The target was the plasmid mobilization relaxosome protein MobC, from bacteria, represented by this sequence: MRTKTRSLEVLFSPEEYKLLCQRSEEAGVRFLGPFIRKMSLDGYIVKLDTSDIHEMTSLLRRCSNNLNQIAKKANATGSIYGADIAEIQAKQDEIWEMAKEILARLSSIQ

The starting design was a 90-residue minibinder: MSNKEEINMLILNVGEEIMEFAGEEIAEALQLDEEEVKEVVEEKKEEARKEVKEATKKGASHSKIIKILAKIFSKMMKKIIMLFIKKFSQ

The predicted pose of the binder on its target:
Amino acid sequence: MRTKTRSLEVLFSPEEYKLLCQRSEEAGVRFLGPFIRKMSLDGYIVKLDTSDIHEMTSLLRRCSNNLNQIAKKANATGSIYGADIAEIQAKQDEIWEMAKEILARLSSIQ
Amino acid sequence: MSNKEEINMLILNVGEEIMEFAGEEIAEALQLDEEEVKEVVEEKKEEARKEVKEATKKGASHSKIIKILAKIFSKMMKKIIMLFIKKFSQ
């Protein structure tokens, strides 16, 4: 008696299918059905809150606006100063701090 | 691949997407040549992939992987700043 009685159709692009086959071969799983079941049933489900993604996008856009004002001033004057470089570095640090929060949520899956 | 290794690779993949997004936004903001910034981003993504895969083979924790990505992100941003500074030199 068969134990697998439900079917599902999933479409892959040619590139996705090539990668799927490659990963199945690397894992030593001869058939795609068992491989798909193992990865989907035994794999980790990662939930990223869409509000966290929007928060990062908003922060990055605000930092980008600030950087653009520095760039406009430098291009207009033909000069860049140490204070401008330091401000650019500080904005980049802000971007990374938000990125670290997102990545840390992934690491909490364990 | 173990669950720990799988999560490390997921962290890497998300980190690469963040690097791409940040690079594109910063290139636009600083009015940099898109291709030059893309080359820096791709170089650093490859460096991240190599270091994370090597560290994962050695049993690195998720926090270690995030530290590796932090170092490489900092290097990427420094190279992008240097591209910006070069606009004002001969």
């Amino acid at each position: 008696m068969r134990t697998k009685t439900r079917s599902l159709e999933v479409l892959f692009s040619p590139e996705e299918y090539k990668l799927l086959c490659q990963r199945s071969e690397e894992a030593g799983v001869r058939f795609l059905g068992p491989f798909i079941r193992k990865m989907s049933l035994d794999g980790y489900i990662v939930k990223l809150d869409t509000s966290d993604i929007h928060e990062m996008t908003s922060l990055l856009r605000r930092c980008s606006n600030n950087l653009n004002q520095i760039a406009k001033k430098a291009n207009a004057t033909g000069s860049i100063y140490g204070a401008d470089i330091a401000e650019i570095q500080a904005k980049q640090d802000e971007i990374w701090e938000m990125a670290k929060e997102i990545l840390a949520r992934l690491s909490s899956i364990q | 691949m173990s669950n720990k290794e799988e999560i490390n690779m997921l962290i890497l993949n998300v980190g690469e997407e963040i690097m791409e997004f940040a690079g594109e936004e910063i290139a636009e903001a600083l009015q940099l040549d898109e291709e030059e910034v893309k080359e820096v981003v791709e170089e650093k993504k490859e460096e991240a992939r190599k270091e994370v895969k090597e560290a994962t083979k050695k049993g690195a924790s998720h926090s270690k992987i995030i530290k590796i990505l932090a170092k490489i992100f900092s290097k990427m941003m420094k190279k992008i700043i240097m591209l910006f500074i070069k606009k004002f030199s001969q």

The site was a largely helical, hydrophobic surface with polar groups along it. Binder helix 1 ran from target Y44 and V46, past L103, L106 and L60, to S64, L67 and N68, and the loop after it reached target N75. Binder helix 3 lay against target W96, Q92 and I88 and ended at the target loop carrying G78, S79 and I80. All structures were computer models, and all effects on binding were predicted from them rather than measured.

## Candidate 1: A70W

The predicted effect of A70W, in binder helix 3, was essentially null. The alanine had packed against target W96, and the tryptophan met the same residue without finding another partner. A much larger aromatic surface apparently offered no net benefit here, so the starting design remained the current lead.

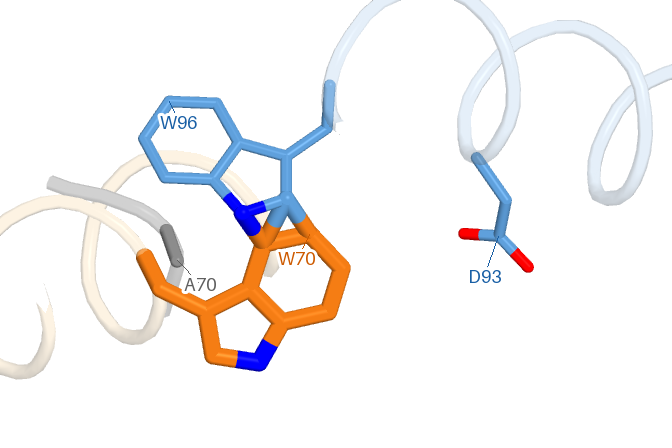
A70W is shown with the old side chain in gray, the new one in orange, and target D93 and W96 in blue. Dashes in these pictures mark polar contacts in a single prediction; the discussion ignores those that don't recur across predictions.

## Candidate 2: I81L

The predicted affinity conferred by I81L exceeded that of the current lead. In helix 3, the isoleucine had rested on target I88 and Q92, whereas the leucine rested on I88 and Q89. Leucine branches farther from the backbone and is generally more at home in a helix, so either fit or helix stability may have helped. Far away, binder E6 also gained packing and a hydrogen bond with target Y44. I81L was carried forward.

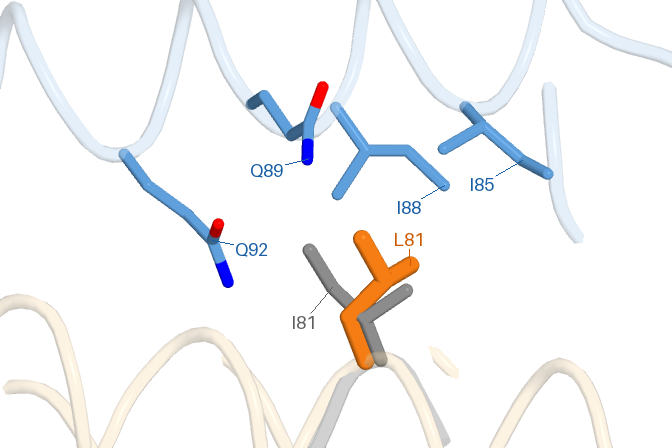
I81L is shown with target I85, I88, Q89 and Q92.

## Candidate 3: I26M

After I26M, in helix 1, the modelled complex held about as well as before. The methionine retained contact with target L67 but exchanged target I95 for Q92. Elsewhere, binder K87 gained a hydrogen bond to target N75, while binder L30 left target L67 and binder E6 lost its hydrogen bond to target Y44. These changes may have offset one another, and isoleucine was retained.

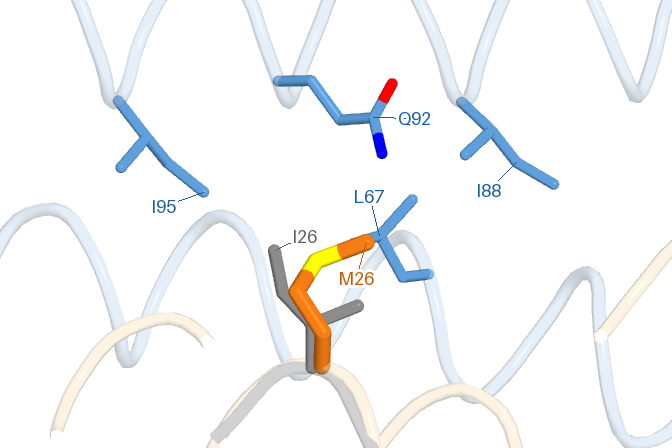
I26M is shown with target L67, I88, Q92 and I95.

## Candidate 4: A29R

With A29R, predicted binding came out weaker than for the current lead. The alanine in helix 1 had sat against target S64, its backbone hydrogen-bonded to target N68. The arginine could not be placed reliably, so its contacts were unknown. One plausible reading was that such a close approach left too little room for a long, charged side chain. The substitution was dropped.

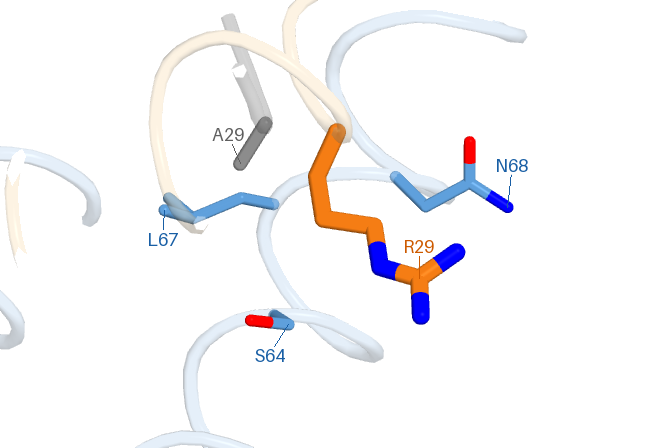
A29R is shown with target S64, L67 and N68.

## Candidate 5: F88Q

The computed effect of F88Q on binding was unfavorable. Near the end of helix 3, the phenylalanine had covered target A74 and N75 and the loop residues G78, S79 and I80. The model gave no dependable position for the glutamine. A flexible polar amide was probably a poor replacement for a broad, flat ring on this patch, and phenylalanine stayed.

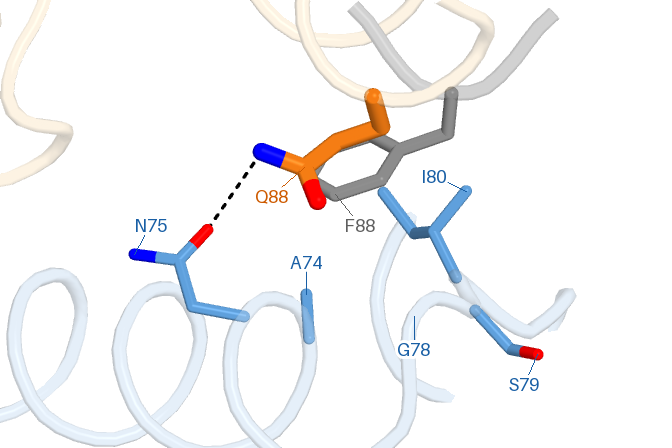
F88Q is shown with target A74, N75, G78, S79 and I80.

## Candidate 6: Q31L

The affinity predicted for Q31L roughly equalled that of the current lead. In the loop after helix 1, the glutamine had hydrogen-bonded to target N75. Leucine, whose side chain cannot do so, leaned on target A71 instead. Binder F73 also gained contact with target I95, and binder E6 lost its hydrogen bond to target Y44. Trading a polar contact for a nonpolar one seemed an even exchange, and it was not adopted.

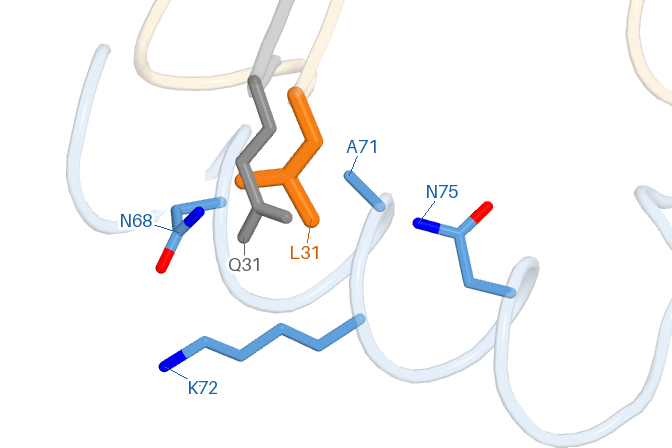
Q31L is shown with target N68, A71, K72 and N75.

## Candidate 7: N3L

N3L left the predicted strength of the complex about where it had been. At the start of helix 1, the asparagine's hydrogen bond to target Y44 gave way to leucine packing on the same residue. Tyrosine offers both a polar hydroxyl and a nonpolar ring, which may explain why either partner served. The current lead kept its asparagine.

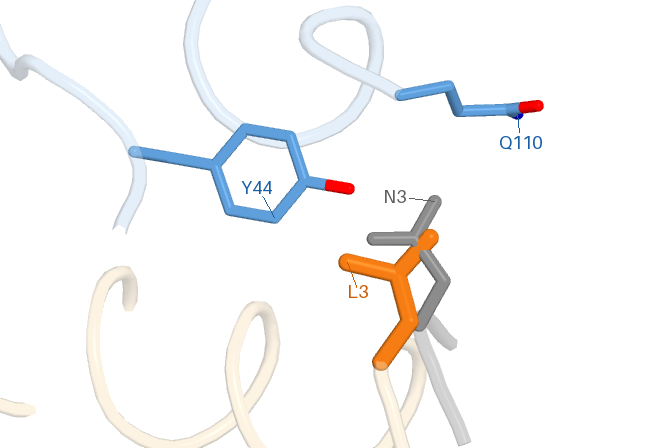
N3L is shown with target Y44 and Q110.

## Candidate 8: E6L

With E6L, computed binding came out about equal to that of the current lead. This helix 1 glutamate had both lain against target Y44 and hydrogen-bonded to it, and the leucine preserved only the packing. The bond therefore appeared to be worth little, as is common where water competes for polar groups. E6L was set aside.

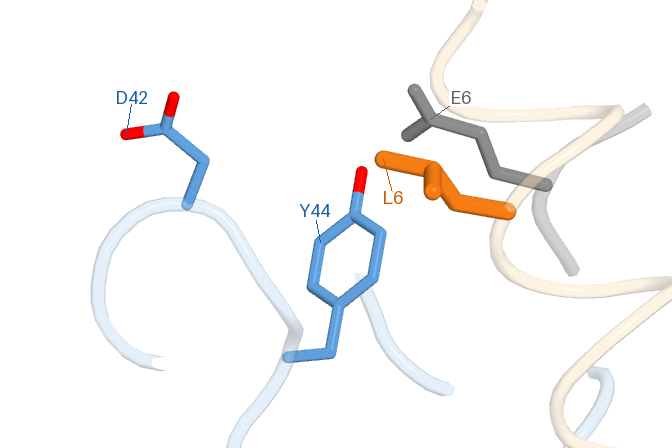
E6L is shown with target D42 and Y44.

## Candidate 9: E28A

E28A had no appreciable effect on predicted binding. Glutamate and alanine alike only grazed target N68 from helix 1, so shortening the side chain and removing its charge probably cost the interface little. Elsewhere, binder I11 gained contact with target L103 and binder E6 lost its hydrogen bond to target Y44. The current lead was unchanged.

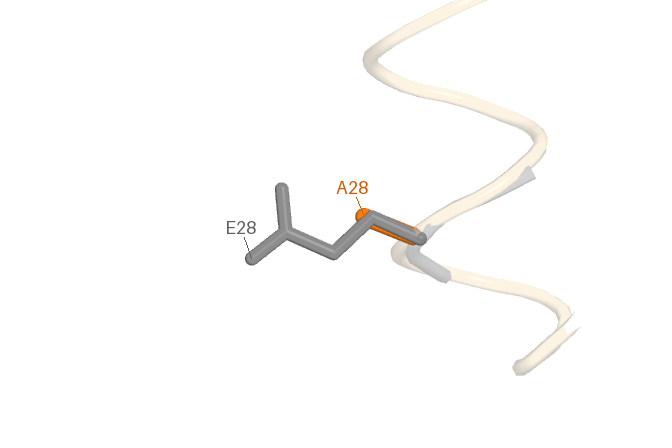
E28A is shown with no target residue near enough to be drawn.

## Candidate 10: Q31D

The expected affinity with Q31D approximately matched that of the current lead. The shorter aspartate only brushed target N75, losing the hydrogen bond the glutamine had made. At target Y44, binder N3 gained packing while binder E6 lost its hydrogen bond. Together with Q31L, this suggested that the loop's bond to target N75 was dispensable. Glutamine remained, since neither replacement improved on it.

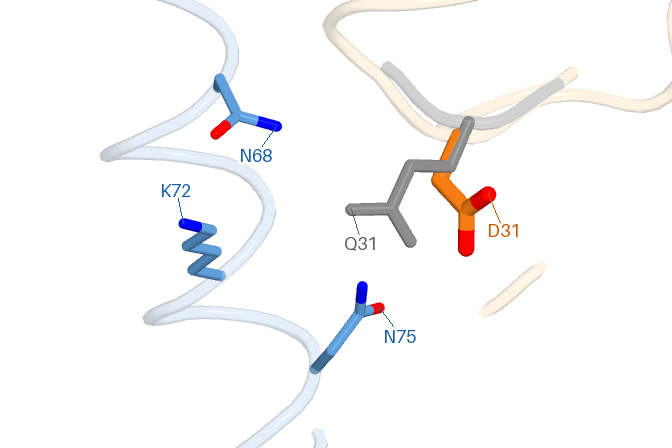
Q31D is shown with target N68, K72 and N75.

## Candidate 11: A29G

Owing to A29G, the complex was predicted to strengthen. The alanine had packed against target S64 and bonded through its backbone to target N68. The glycine backbone hydrogen-bonded to S64 and directly to the backbone of N68. New packing also appeared between binder E25 and target L60, binder L30 and target I88, and binder N3 and target Y44.

Glycine usually destabilizes a helix, but removing the methyl group may have let helix 1 settle closer to the target, a reading consistent with the setback from arginine. A29G joined I81L in the current lead.

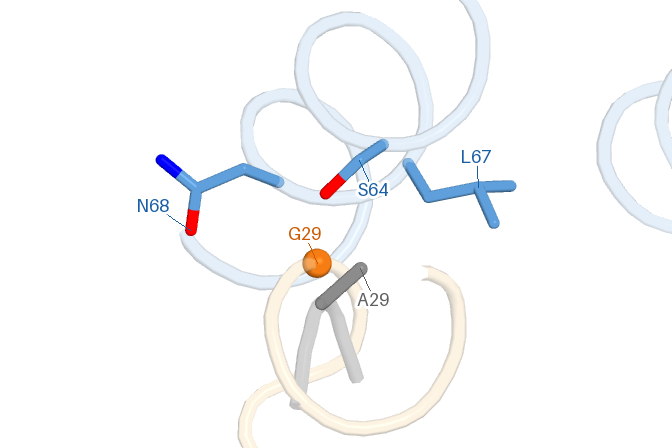
A29G is shown with target S64, L67 and N68.

## Candidate 12: F21V

With F21V, modelled binding came out roughly level with the current lead. The valine in helix 1 still reached target L60, as the phenylalanine had. A small hydrophobic side chain thus seemed sufficient for this leucine, with no need for an aromatic ring. Having brought no gain, the substitution was not kept.

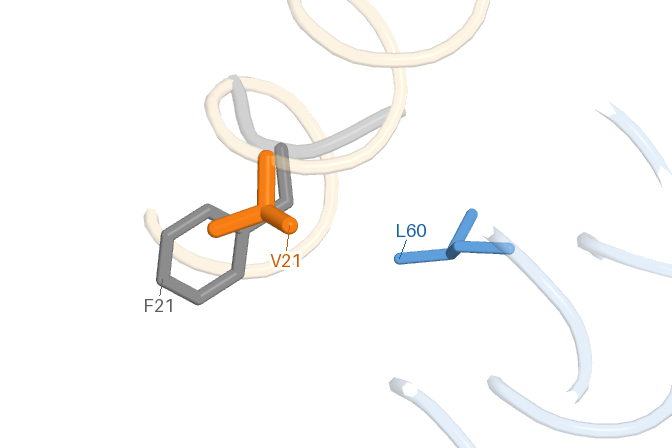
F21V is shown with target L60.

## Candidate 13: A70G

The predicted effect of A70G on binding was favorable. The alanine had packed against target W96, which the glycine scarcely reached. Binder I66 meanwhile gained contact with target A104, and binder I18 lost contact with target L103.

The contacts alone did not explain the gain. Removing the side chain may have let helix 3 seat differently around target W96, although simple crowding was an incomplete account, because tryptophan had been tolerated here in the starting design. A70G was carried forward.

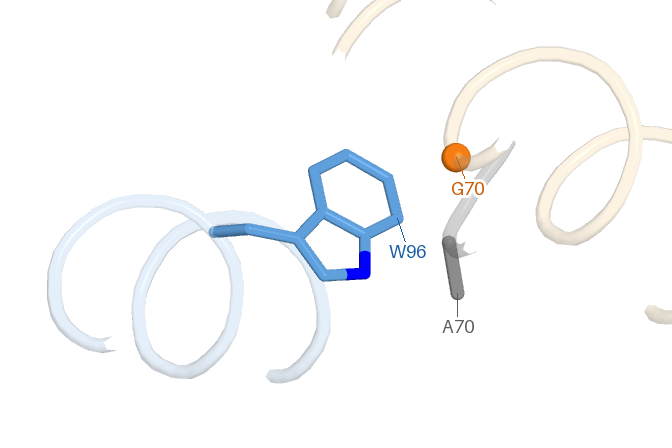
A70G is shown with target W96.

## Candidate 14: S74K

The computed affinity with S74K was about that of the current lead. The serine in helix 3 had made no consistent contact with the target, and the lysine only skimmed target W96. A lysine's charge can interact well with an aromatic face, but so slight an approach apparently added nothing. Serine was retained.

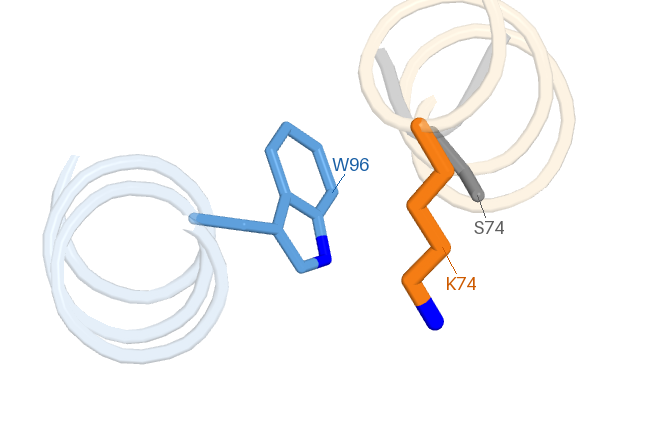
S74K is shown with target W96.

## Candidate 15: G29D

Owing to G29D, the complex was predicted to weaken greatly. The aspartate packed against and hydrogen-bonded to target S64, and its backbone still bonded to target N68, but the glycine's backbone-to-backbone link was gone. Nearby, binder E25 lost its backbone hydrogen bond to target S64, binder L30 left target I88, and binder Q31 left target A71.

Farther away, binder L10 gained contact with target Y44, and binder I18 with target M56 and L103, without making up the difference. The side chain probably pried this end of helix 1 away from the target, and partly burying its charge may have added to the cost. Glycine stayed.

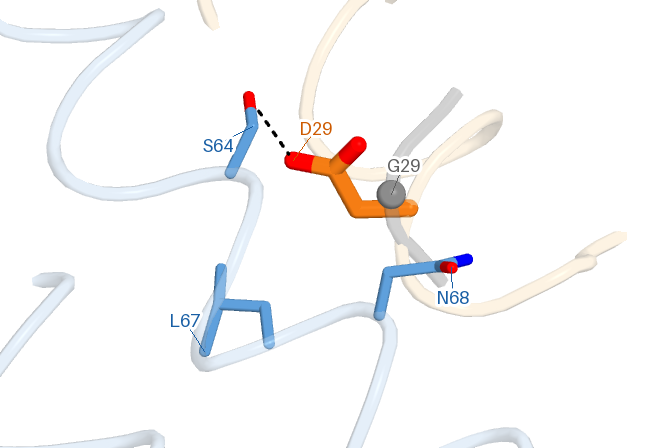
G29D is shown with target S64, L67 and N68.

## Candidate 16: L30I

With L30I, predicted binding came out weaker than for the current lead. At the end of helix 1, the leucine had bridged target L67 and I88. The isoleucine reached only L67, and the neighboring binder Q31 lost its packing on target A71. Because the two isomers are similarly hydrophobic, shape was the likely cause, with branching next to the backbone leaving less bulk at the tip. Leucine was kept.

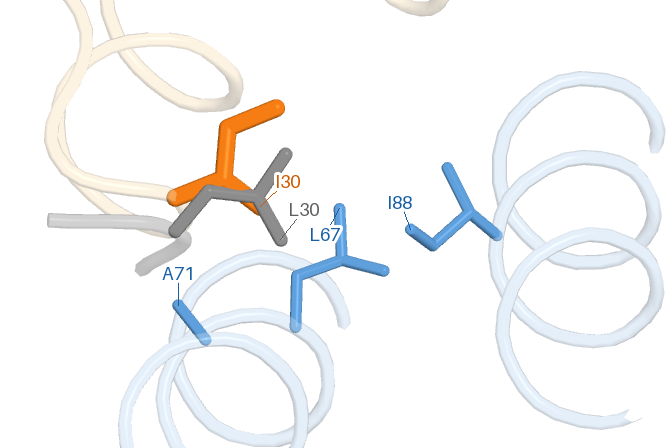
L30I is shown with target L67, A71 and I88.

## Candidate 17: F21I

The modelled effect of F21I on binding was negligible. In the current lead, the phenylalanine touched target T57 and L60, while the isoleucine touched only L60. As with valine, a hydrophobic contact with that leucine appeared to be enough. The substitution was not adopted.

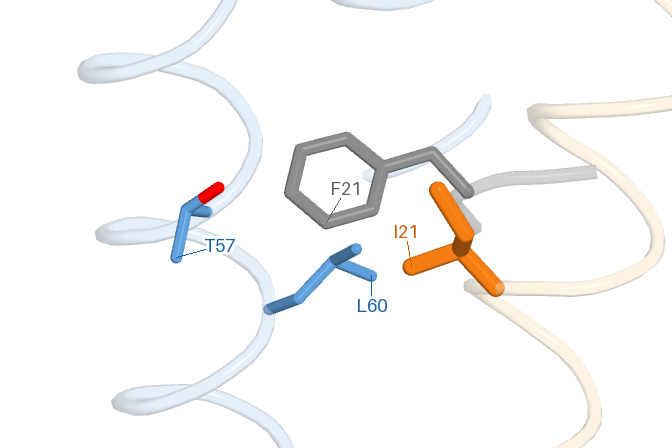
F21I is shown with target T57 and L60.

## The resulting design

The best design overall combined A29G, A70G and I81L and was predicted to bind far better than the starting design. Its interface was modelled with confidence.

Its sequence was: MSNKEEINMLILNVGEEIMEFAGEEIAEGLQLDEEEVKEVVEEKKEEARKEVKEATKKGASHSKIIKILGKIFSKMMKKILMLFIKKFSQ

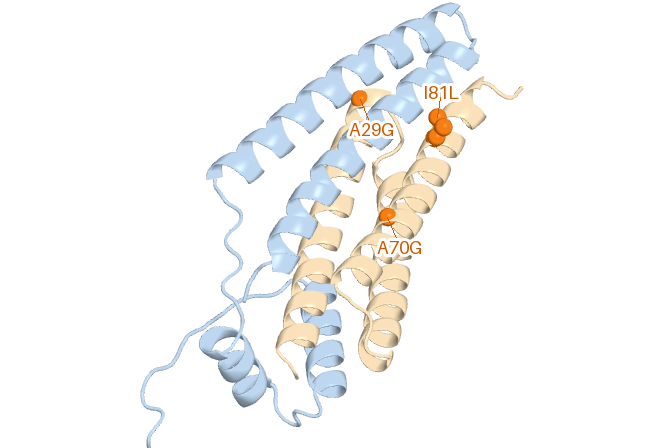
The whole final complex is shown with the target in pale blue, the binder in pale orange, and the substitutions A29G, A70G and I81L as orange spheres.

## What the target favored

The predictions favored two binder helices presenting a long hydrophobic face. On helix 1, binder L10, I11, V14 and I18 covered the target surface around V46, A99, L103 and L106, while binder I26 and L30 met target L67. On helix 3, binder I66 and F73 lay against target W96, and binder L81 and F84 against target I88. Many of these positions were never varied, so their importance was inferred from contacts alone.

The clearest preference was for glycine at binder position 29, where the backbone approached target S64 and N68. Long or charged side chains were best avoided there, since arginine trailed alanine and aspartate fell far behind glycine. Glycine was also favored at binder position 70, opposite target W96, for less certain reasons. Leucine was preferred to isoleucine at binder positions 30 and 81, both beside target I88, and phenylalanine to the polar glutamine at binder position 88, against the target loop.

Binder positions 3, 6, 21, 26, 28, 31 and 74 tolerated the replacements tried, although only hydrophobic residues were examined at 21 and 26. Overall, predicted binding appeared to depend more on close backbone approach and well-shaped hydrophobic side chains than on individual side-chain hydrogen bonds to target Y44 or N75.